The target is a BLUF domain-containing protein from an unclassified Sphingomonas.

Target sequence: MRRLIYISLVTASLCDDQMDTLVSTSSRRNTESGITGMLWFNGIHFAQVLEGDAEAVDAVMRRIVKDQRHTNIQIITDVTDDRRIFGTWGMTLANDGPERLAMSMLLLGSARGMAAPDGDRISDIVISSLD

Starting minibinder sequence: QKKISEKSYDKLKEKLKKVLERMRKRKKEKKDEGEKRESDEEAEEFLEMLMMALGAMEHNAETVDDDKDYRKFVKELREIIDDFQQ

Modelled complex:
Amino acid sequence: MRRLIYISLVTASLCDDQMDTLVSTSSRRNTESGITGMLWFNGIHFAQVLEGDAEAVDAVMRRIVKDQRHTNIQIITDVTDDRRIFGTWGMTLANDGPERLAMSMLLLGSARGMAAPDGDRISDIVISSLD
Amino acid sequence: QKKISEKSYDKLKEKLKKVLERMRKRKKEKKDEGEKRESDEEAEEFLEMLMMALGAMEHNAETVDDDKDYRKFVKELREIIDDFQQ
Repeated sequence: MRRLIYISLVTASLCDDQMDTLVSTSSRRNTESGITGMLWFNGIHFAQVLEGDAEAVDAVMRRIVKDQRHTNIQIITDVTDDRRIFGTWGMTLANDGPERLAMSMLLLGSARGMAAPDGDRISDIVISSLD
Repeated sequence: QKKISEKSYDKLKEKLKKVLERMRKRKKEKKDEGEKRESDEEAEEFLEMLMMALGAMEHNAETVDDDKDYRKFVKELREIIDDFQQ
């Protein structure tokens, strides 16, 4: 099982309907490929966790890097783990409440494992978005 | 490496406490209404997510020797979640 977390910079504003469409389309496609994940969005940055087989995660990432709705994709964590954390959703949005808190904690913990300049920047992004 | 401020750590701790309190209240209200099984499953899924996210923070706390404030913060988060599970 592979777990990959990235953060990126949004290139165009998304309204609620466009965000809903993004999430539902991604959820269906990911489910078909055995991928589960969660999307985090603060208006400026996307962050996402993806779990699945290494080749399936590679295929999804190839589509993600070509997506023009964001740029400056930076990998925060890319590890192999025997356990699946996000086992039930092809993609869900970390909106207000429990999911957003869990995703924020995951991002902060993962950023602490990065090299100092990048880890500090990502930590600041997440902390600033807690409100 | 720039350290996260104590004020920011306190904000995260308060958000965690508030989320856990809402989960406890919602579970009690649904138990009174007879929706116990579905409410328990939602709470268990969320708690599992929190515990995994905390595990990531704990793992990196073991590898980041120069940040005692971060390690203390992560231990405090664990205590908050453990108290909720009691």

Every structure and binding effect described here is a computer prediction, not a measurement.

## Variant 1: helices 2 and 3

The starting design is the template, meaning the best design so far. Neither of its residues A43 and Q85 touches the target steadily. What do the mutations A43->V and Q85->L do?

Result: The variant ranks about the same, and the template stays. Neither new side chain makes steady contact, so the extra hydrophobic surface probably goes unused.

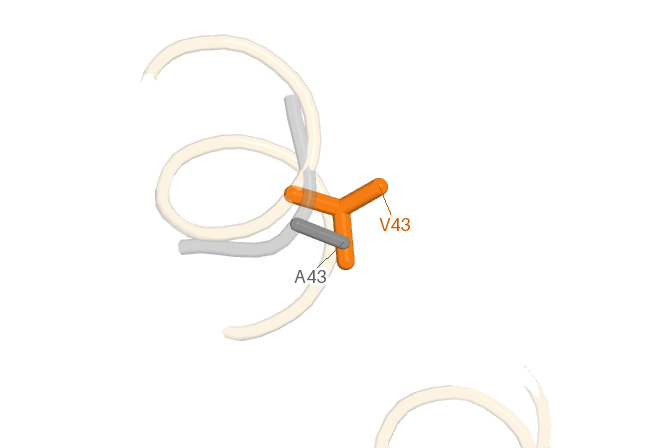
A43->V, with no target residue near enough to draw; close-ups show old side chains in gray, new ones in orange and target residues in blue. Throughout, dashed lines are the polar contacts of just the one model drawn; a bond that most other predictions lack is treated as absent in the text.

## Variant 2: positions 15 and 70

Binder K15 packs against target L130 and hydrogen-bonds to its backbone, while binder Y70 rests on target R112. How do K15->V and Y70->L fare?

Result: Predicted affinity falls, and both are dropped. The packing contacts survive, but valine cannot make lysine's hydrogen bond, a plausible cost.

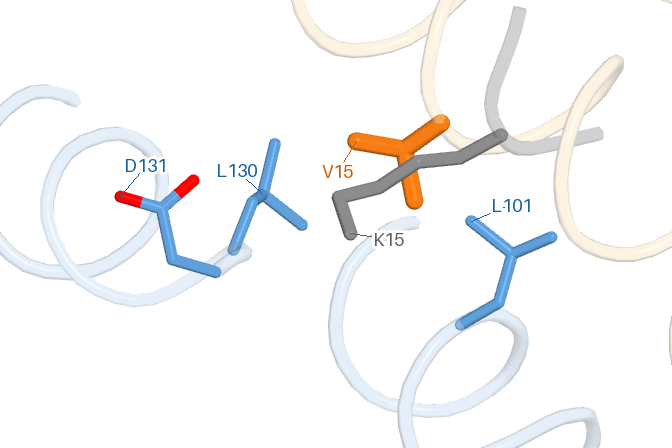
K15->V near target L101, L130 and D131.

## Variant 3: positions 4 and 53

Binder I4 touches target S123 and I127, and binder A53 meets target A102, M105 and L106. What follows from I4->T with A53->L?

Result: The ranking hardly moves, so the template stands. L53 adds target I85 to its partners, while T4 loses steady contact. A gain and a loss may cancel.

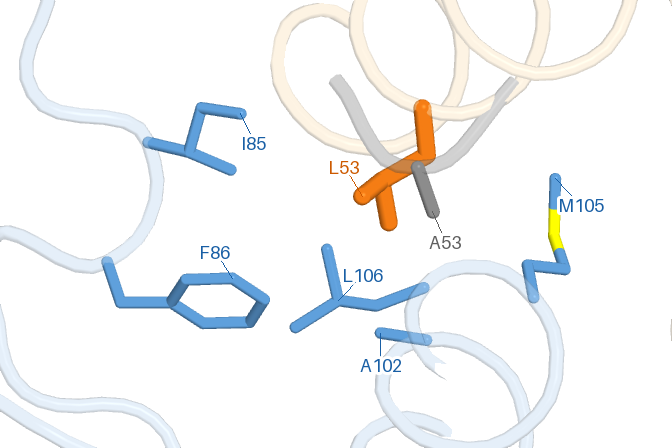
A53->L among target I85, F86, A102, M105 and L106.

## Variant 4: along helix 2

Binder A53 faces target A102, M105 and L106, and binder N60 hydrogen-bonds to the backbone of target G109. What about A53->K and N60->T?

Result: This variant is expected to be a weaker binder and is set aside. T60 keeps the hydrogen bond and adds target R112. K53 reaches target F86, but placing a charge among hydrophobic side chains is likely costly.

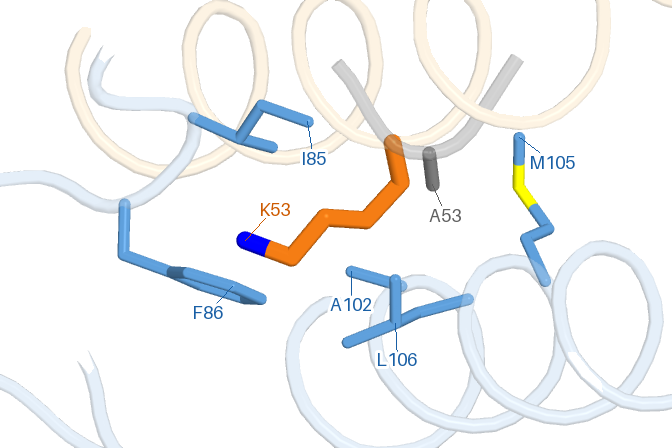
A53->K beside target F86, A102, M105 and L106.

## Variant 5: positions 12 and 67

Binder L12 lies against target L101 and L130, and binder D67 forms a salt bridge with target R112. How do L12->I and D67->W compare?

Result: Predicted affinity is about level, and neither is kept. I12 retains only target L130, and W67 packs against target R112 without a salt bridge. Neither lost interaction appears essential.

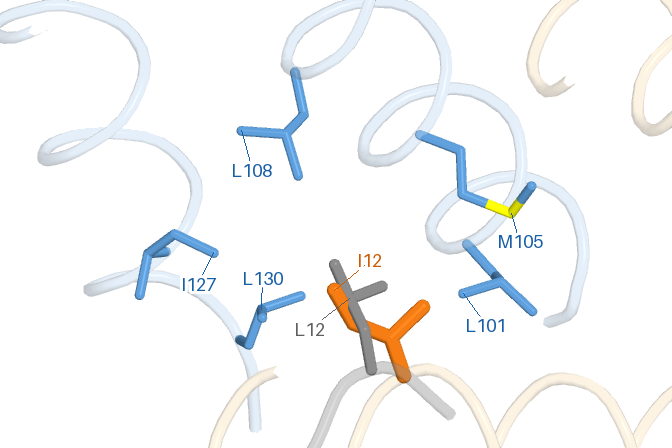
L12->I near target L101, M105 and L130.

## Variant 6: positions 1 and 16

Binder Q1 touches target A116, and binder L16 touches target L101. What happens with Q1->T and L16->M?

Result: The variant ties with the template, which stays. T1 only grazes target D120, while M16 stays on target L101 and adds M105, probably preserving the hydrophobic fit.

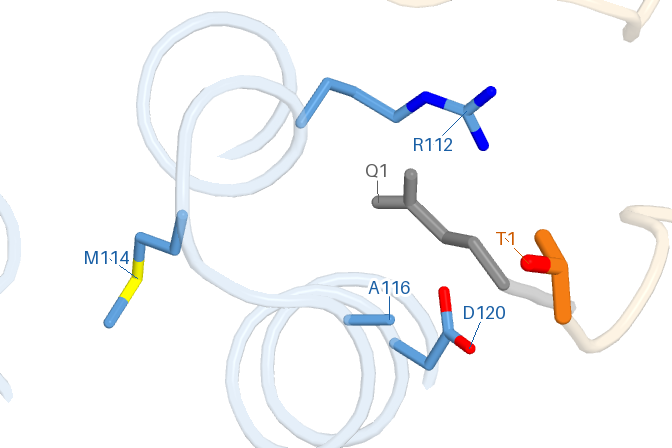
Q1->T near target R112, A116 and D120.

## Variant 7: positions 54 and 60

Binder L54 just brushes target M105, and binder N60 bonds to the backbone of target G109. Where do L54->F and N60->D rank?

Result: The pair ranks worse and is discarded. F54 packs against target M105, and D60 against target G109 and R112, but the hydrogen bond disappears. Charged aspartate cannot donate to a backbone carbonyl, which may explain the decline.

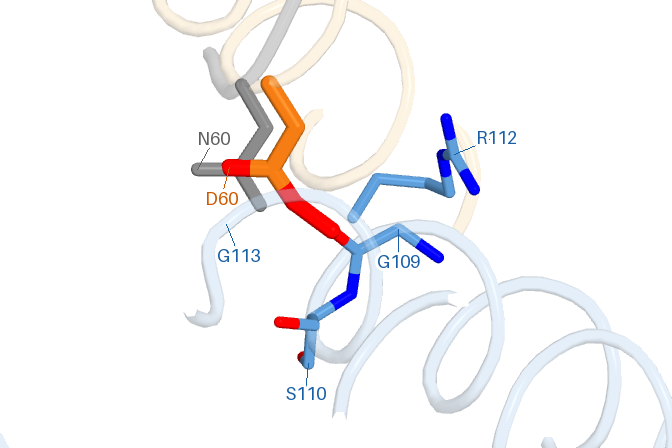
N60->D beside target G109, S110, R112 and G113.

## Variant 8: positions 15 and 56

Binder K15 holds target L130, and binder A56 lightly touches target L106 and G109. What do K15->Y and A56->K bring?

Result: The variant is predicted to bind more weakly, so the template remains. Y15 leaves target L130 for L101, giving up the hydrogen bond. K56 packs against target L106 and G109, bringing charge to a nonpolar spot. Either could be responsible.

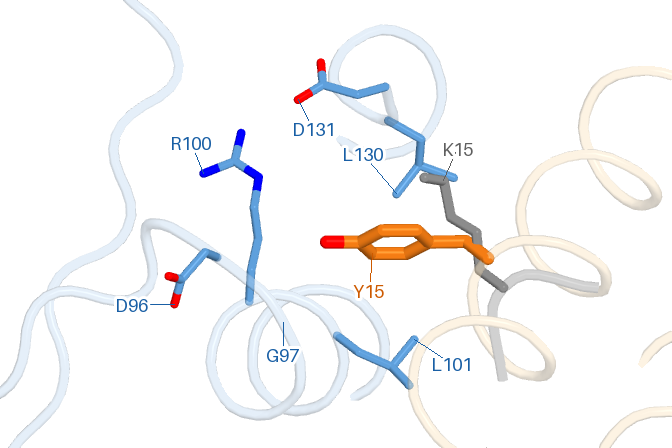
K15->Y near target L101, L130 and D131.

## Variant 9: positions 56 and 60

Binder A56 skims target L106 and G109, and binder N60 hydrogen-bonds to the latter. How do A56->I and N60->S fare?

Result: Predicted affinity rises, and this variant becomes the template. I56 packs against target L106 and G109, while S60 keeps the hydrogen bond and adds target R112. Filling space without charge while preserving the bond probably helps, though neither mutation is tested alone.

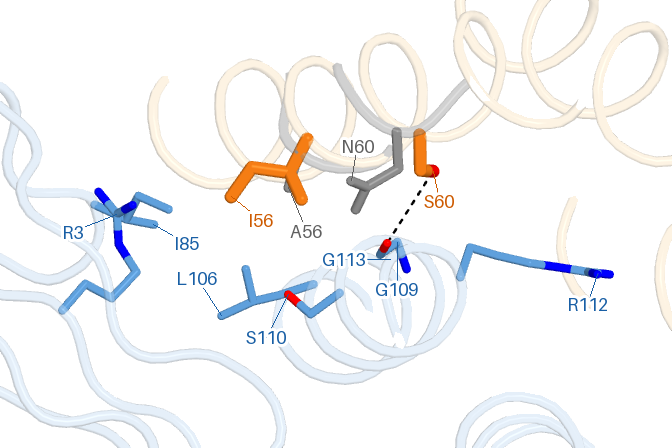
A56->I and N60->S near target I85, L106, G109 and R112.

## Variant 10: positions 57 and 63

Binder M57 covers target M105, L108 and G109, whereas binder T63 has no steady contact. What comes of M57->F and T63->L?

Result: The variant is predicted to bind worse and is left behind. F57 keeps the same partners and L63 finds none, but binder L12 and L50 lose target L101. The rigid ring may shift the surrounding packing.

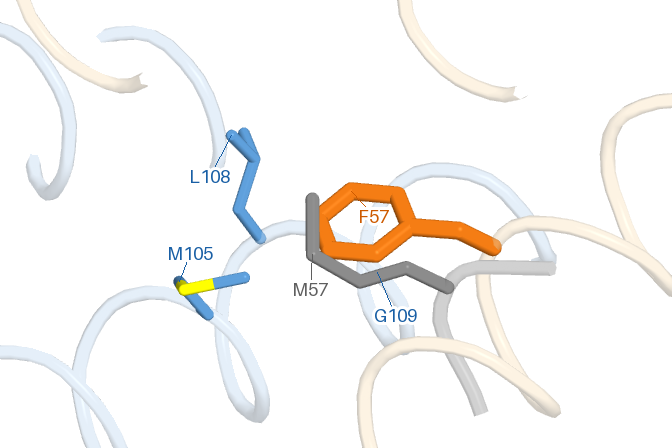
M57->F against target M105, L108 and G109.

## Variant 11: the loops

In this template, binder K2 only brushes target D120 and D124, and binder D67 pairs with target R112. What do K2->R and D67->N do?

Result: Expected binding is essentially unchanged, as is the template. R2 forms a salt bridge with target D124, while N67 loses the one with target R112. These may offset each other, or both may matter little.

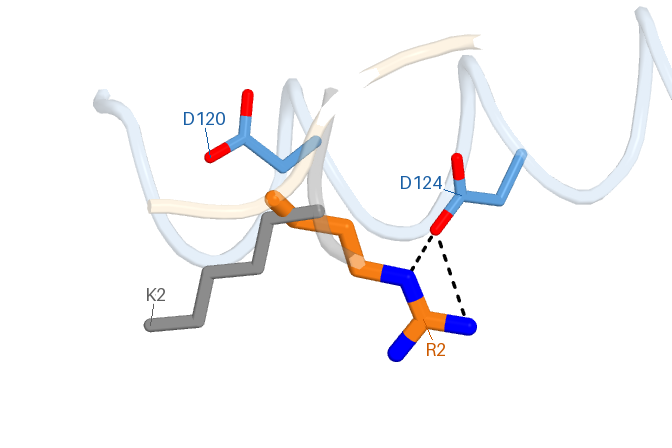
K2->R near target D120 and D124.

## Variant 12: positions 9 and 60

Binder Y9 grazes target R112, and binder S60 touches it while bonding to target G109. How about Y9->H and S60->I?

Result: The variant ranks worse, and neither mutation carries forward. H9 has no steady contact. I60 packs against target R112 and G113 but cannot make the hydrogen bond, a likely penalty, as with aspartate.

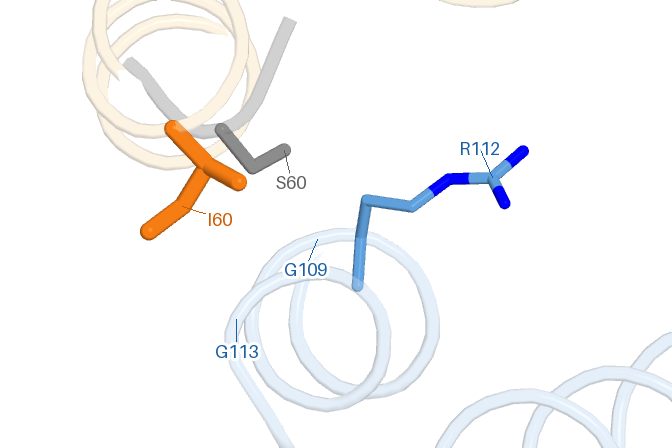
S60->I near target G109, R112 and G113.

## Variant 13: positions 15 and 57

Binder K15 rests on target L130, and binder M57 on target M105, L108 and G109. What is the effect of K15->D and M57->Q?

Result: A weaker binder is expected, so the template holds. D15 loses target L130 and scarcely reaches L101. Q57 gains a hydrogen bond to the backbone of target M105 but loses L108. The lost packing may outweigh the new bond.

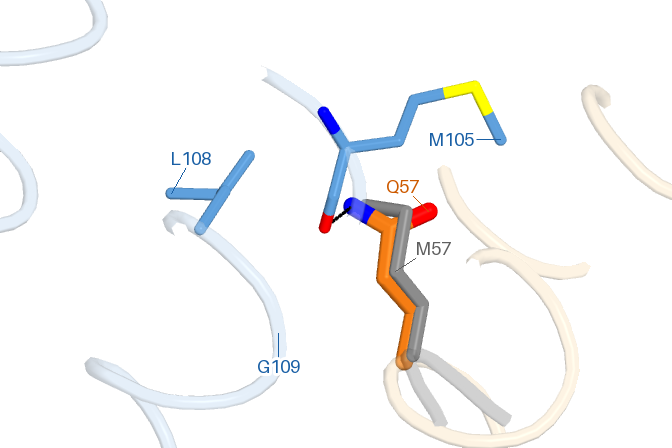
M57->Q beside target M105, L108 and G109.

## Variant 14: positions 8 and 53

Binder S8 touches target I127, and binder A53 now touches target M105 and L106. How does S8->I with A53->L fare?

Result: The variant is predicted to bind more tightly and becomes the template. I8 offers target I127 a hydrophobic partner, L53 extends to target I85 and A102, and binder K2 gains backbone hydrogen bonds to target R112 and D120. Fuller hydrophobic packing is a likely reason. A53->L brought no net gain alongside I4->T, so its share is uncertain.

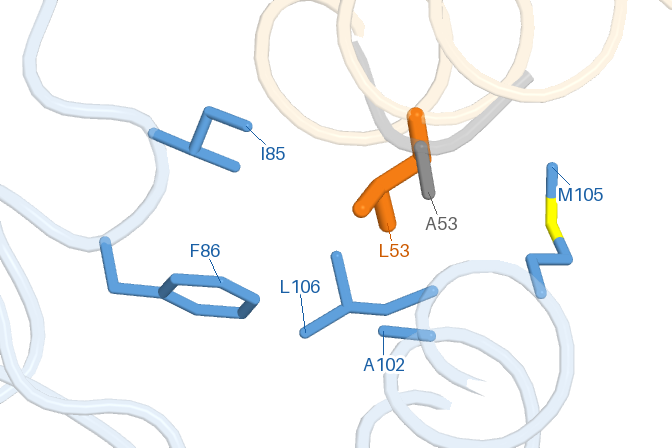
A53->L against target I85, A102, M105 and L106.

## Variant 15: positions 19 and 53

Binder V19 sits on target P98 and L101, and binder L53 spans target I85, A102, M105 and L106. What follows from V19->K and L53->E?

Result: Predicted affinity falls sharply, and both are rejected. K19 loses target P98, and E53 loses target M105 and L106. Both put charge on hydrophobic surface, which probably explains the large drop.

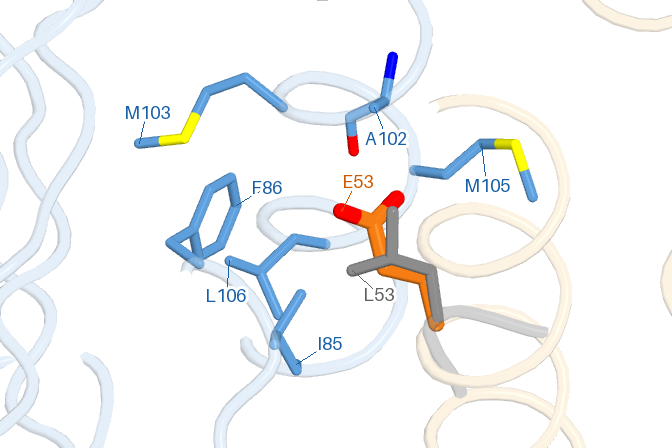
L53->E near target I85, A102, M105 and L106.

## Variant 16: positions 4 and 49

Binder I4 touches target R112 and I127, and binder M49 nestles among target I85, F86, W89 and A102. Where do I4->L and M49->Y rank?

Result: They rank worse, leaving the template in place. L4 keeps only target I127, Y49 keeps only target I85, and binder K2 loses its backbone hydrogen bonds. Tyrosine may be too rigid for the space methionine fills.

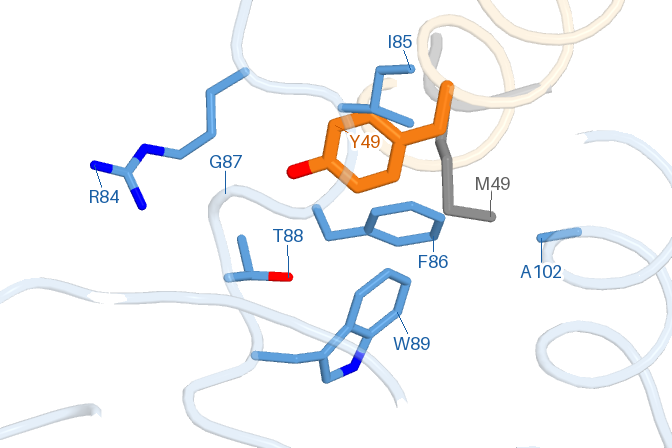
M49->Y near target I85, F86, W89 and A102.

## The design and its interface

The best design is variant 14, carrying S8->I, A53->L, A56->I and N60->S. It ranks far better than the start, and its interface is predicted with confidence.

Final sequence: QKKISEKIYDKLKEKLKKVLERMRKRKKEKKDEGEKRESDEEAEEFLEMLMMLLGIMEHSAETVDDDKDYRKFVKELREIIDDFQQ

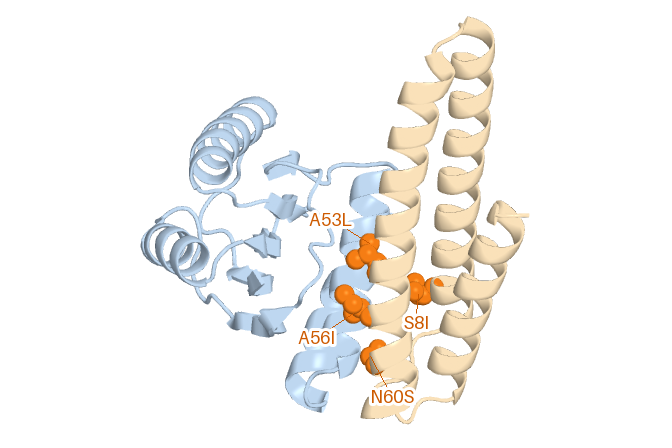
The final complex, with the target in pale blue, the binder in pale orange and the changed side chains as orange spheres.

What does this target want? With mutations tested only in pairs, each preference is an inference. The predictions favor hydrophobic side chains on binder helix 2 against target I85, F86, W89, A102, M105, L106 and G109: flexible methionine at 49 and 57, leucine at 53 and isoleucine at 56. Binder position 60 seems to suit a small hydrogen-bond donor, such as serine, facing the backbone of target G109.

Elsewhere on the binder, the predictions favor isoleucine at 4 and 8 against target I127, valine at 19 against target P98 and L101, and lysine at 15 reaching target L130. Every variant replacing that lysine ranks worse, whereas the salt bridge from binder D67 appears dispensable.

They disfavor charge at binder positions 19, 53 and 56, aromatic rings at 49 and 57, and side chains at 60 that cannot donate a hydrogen bond.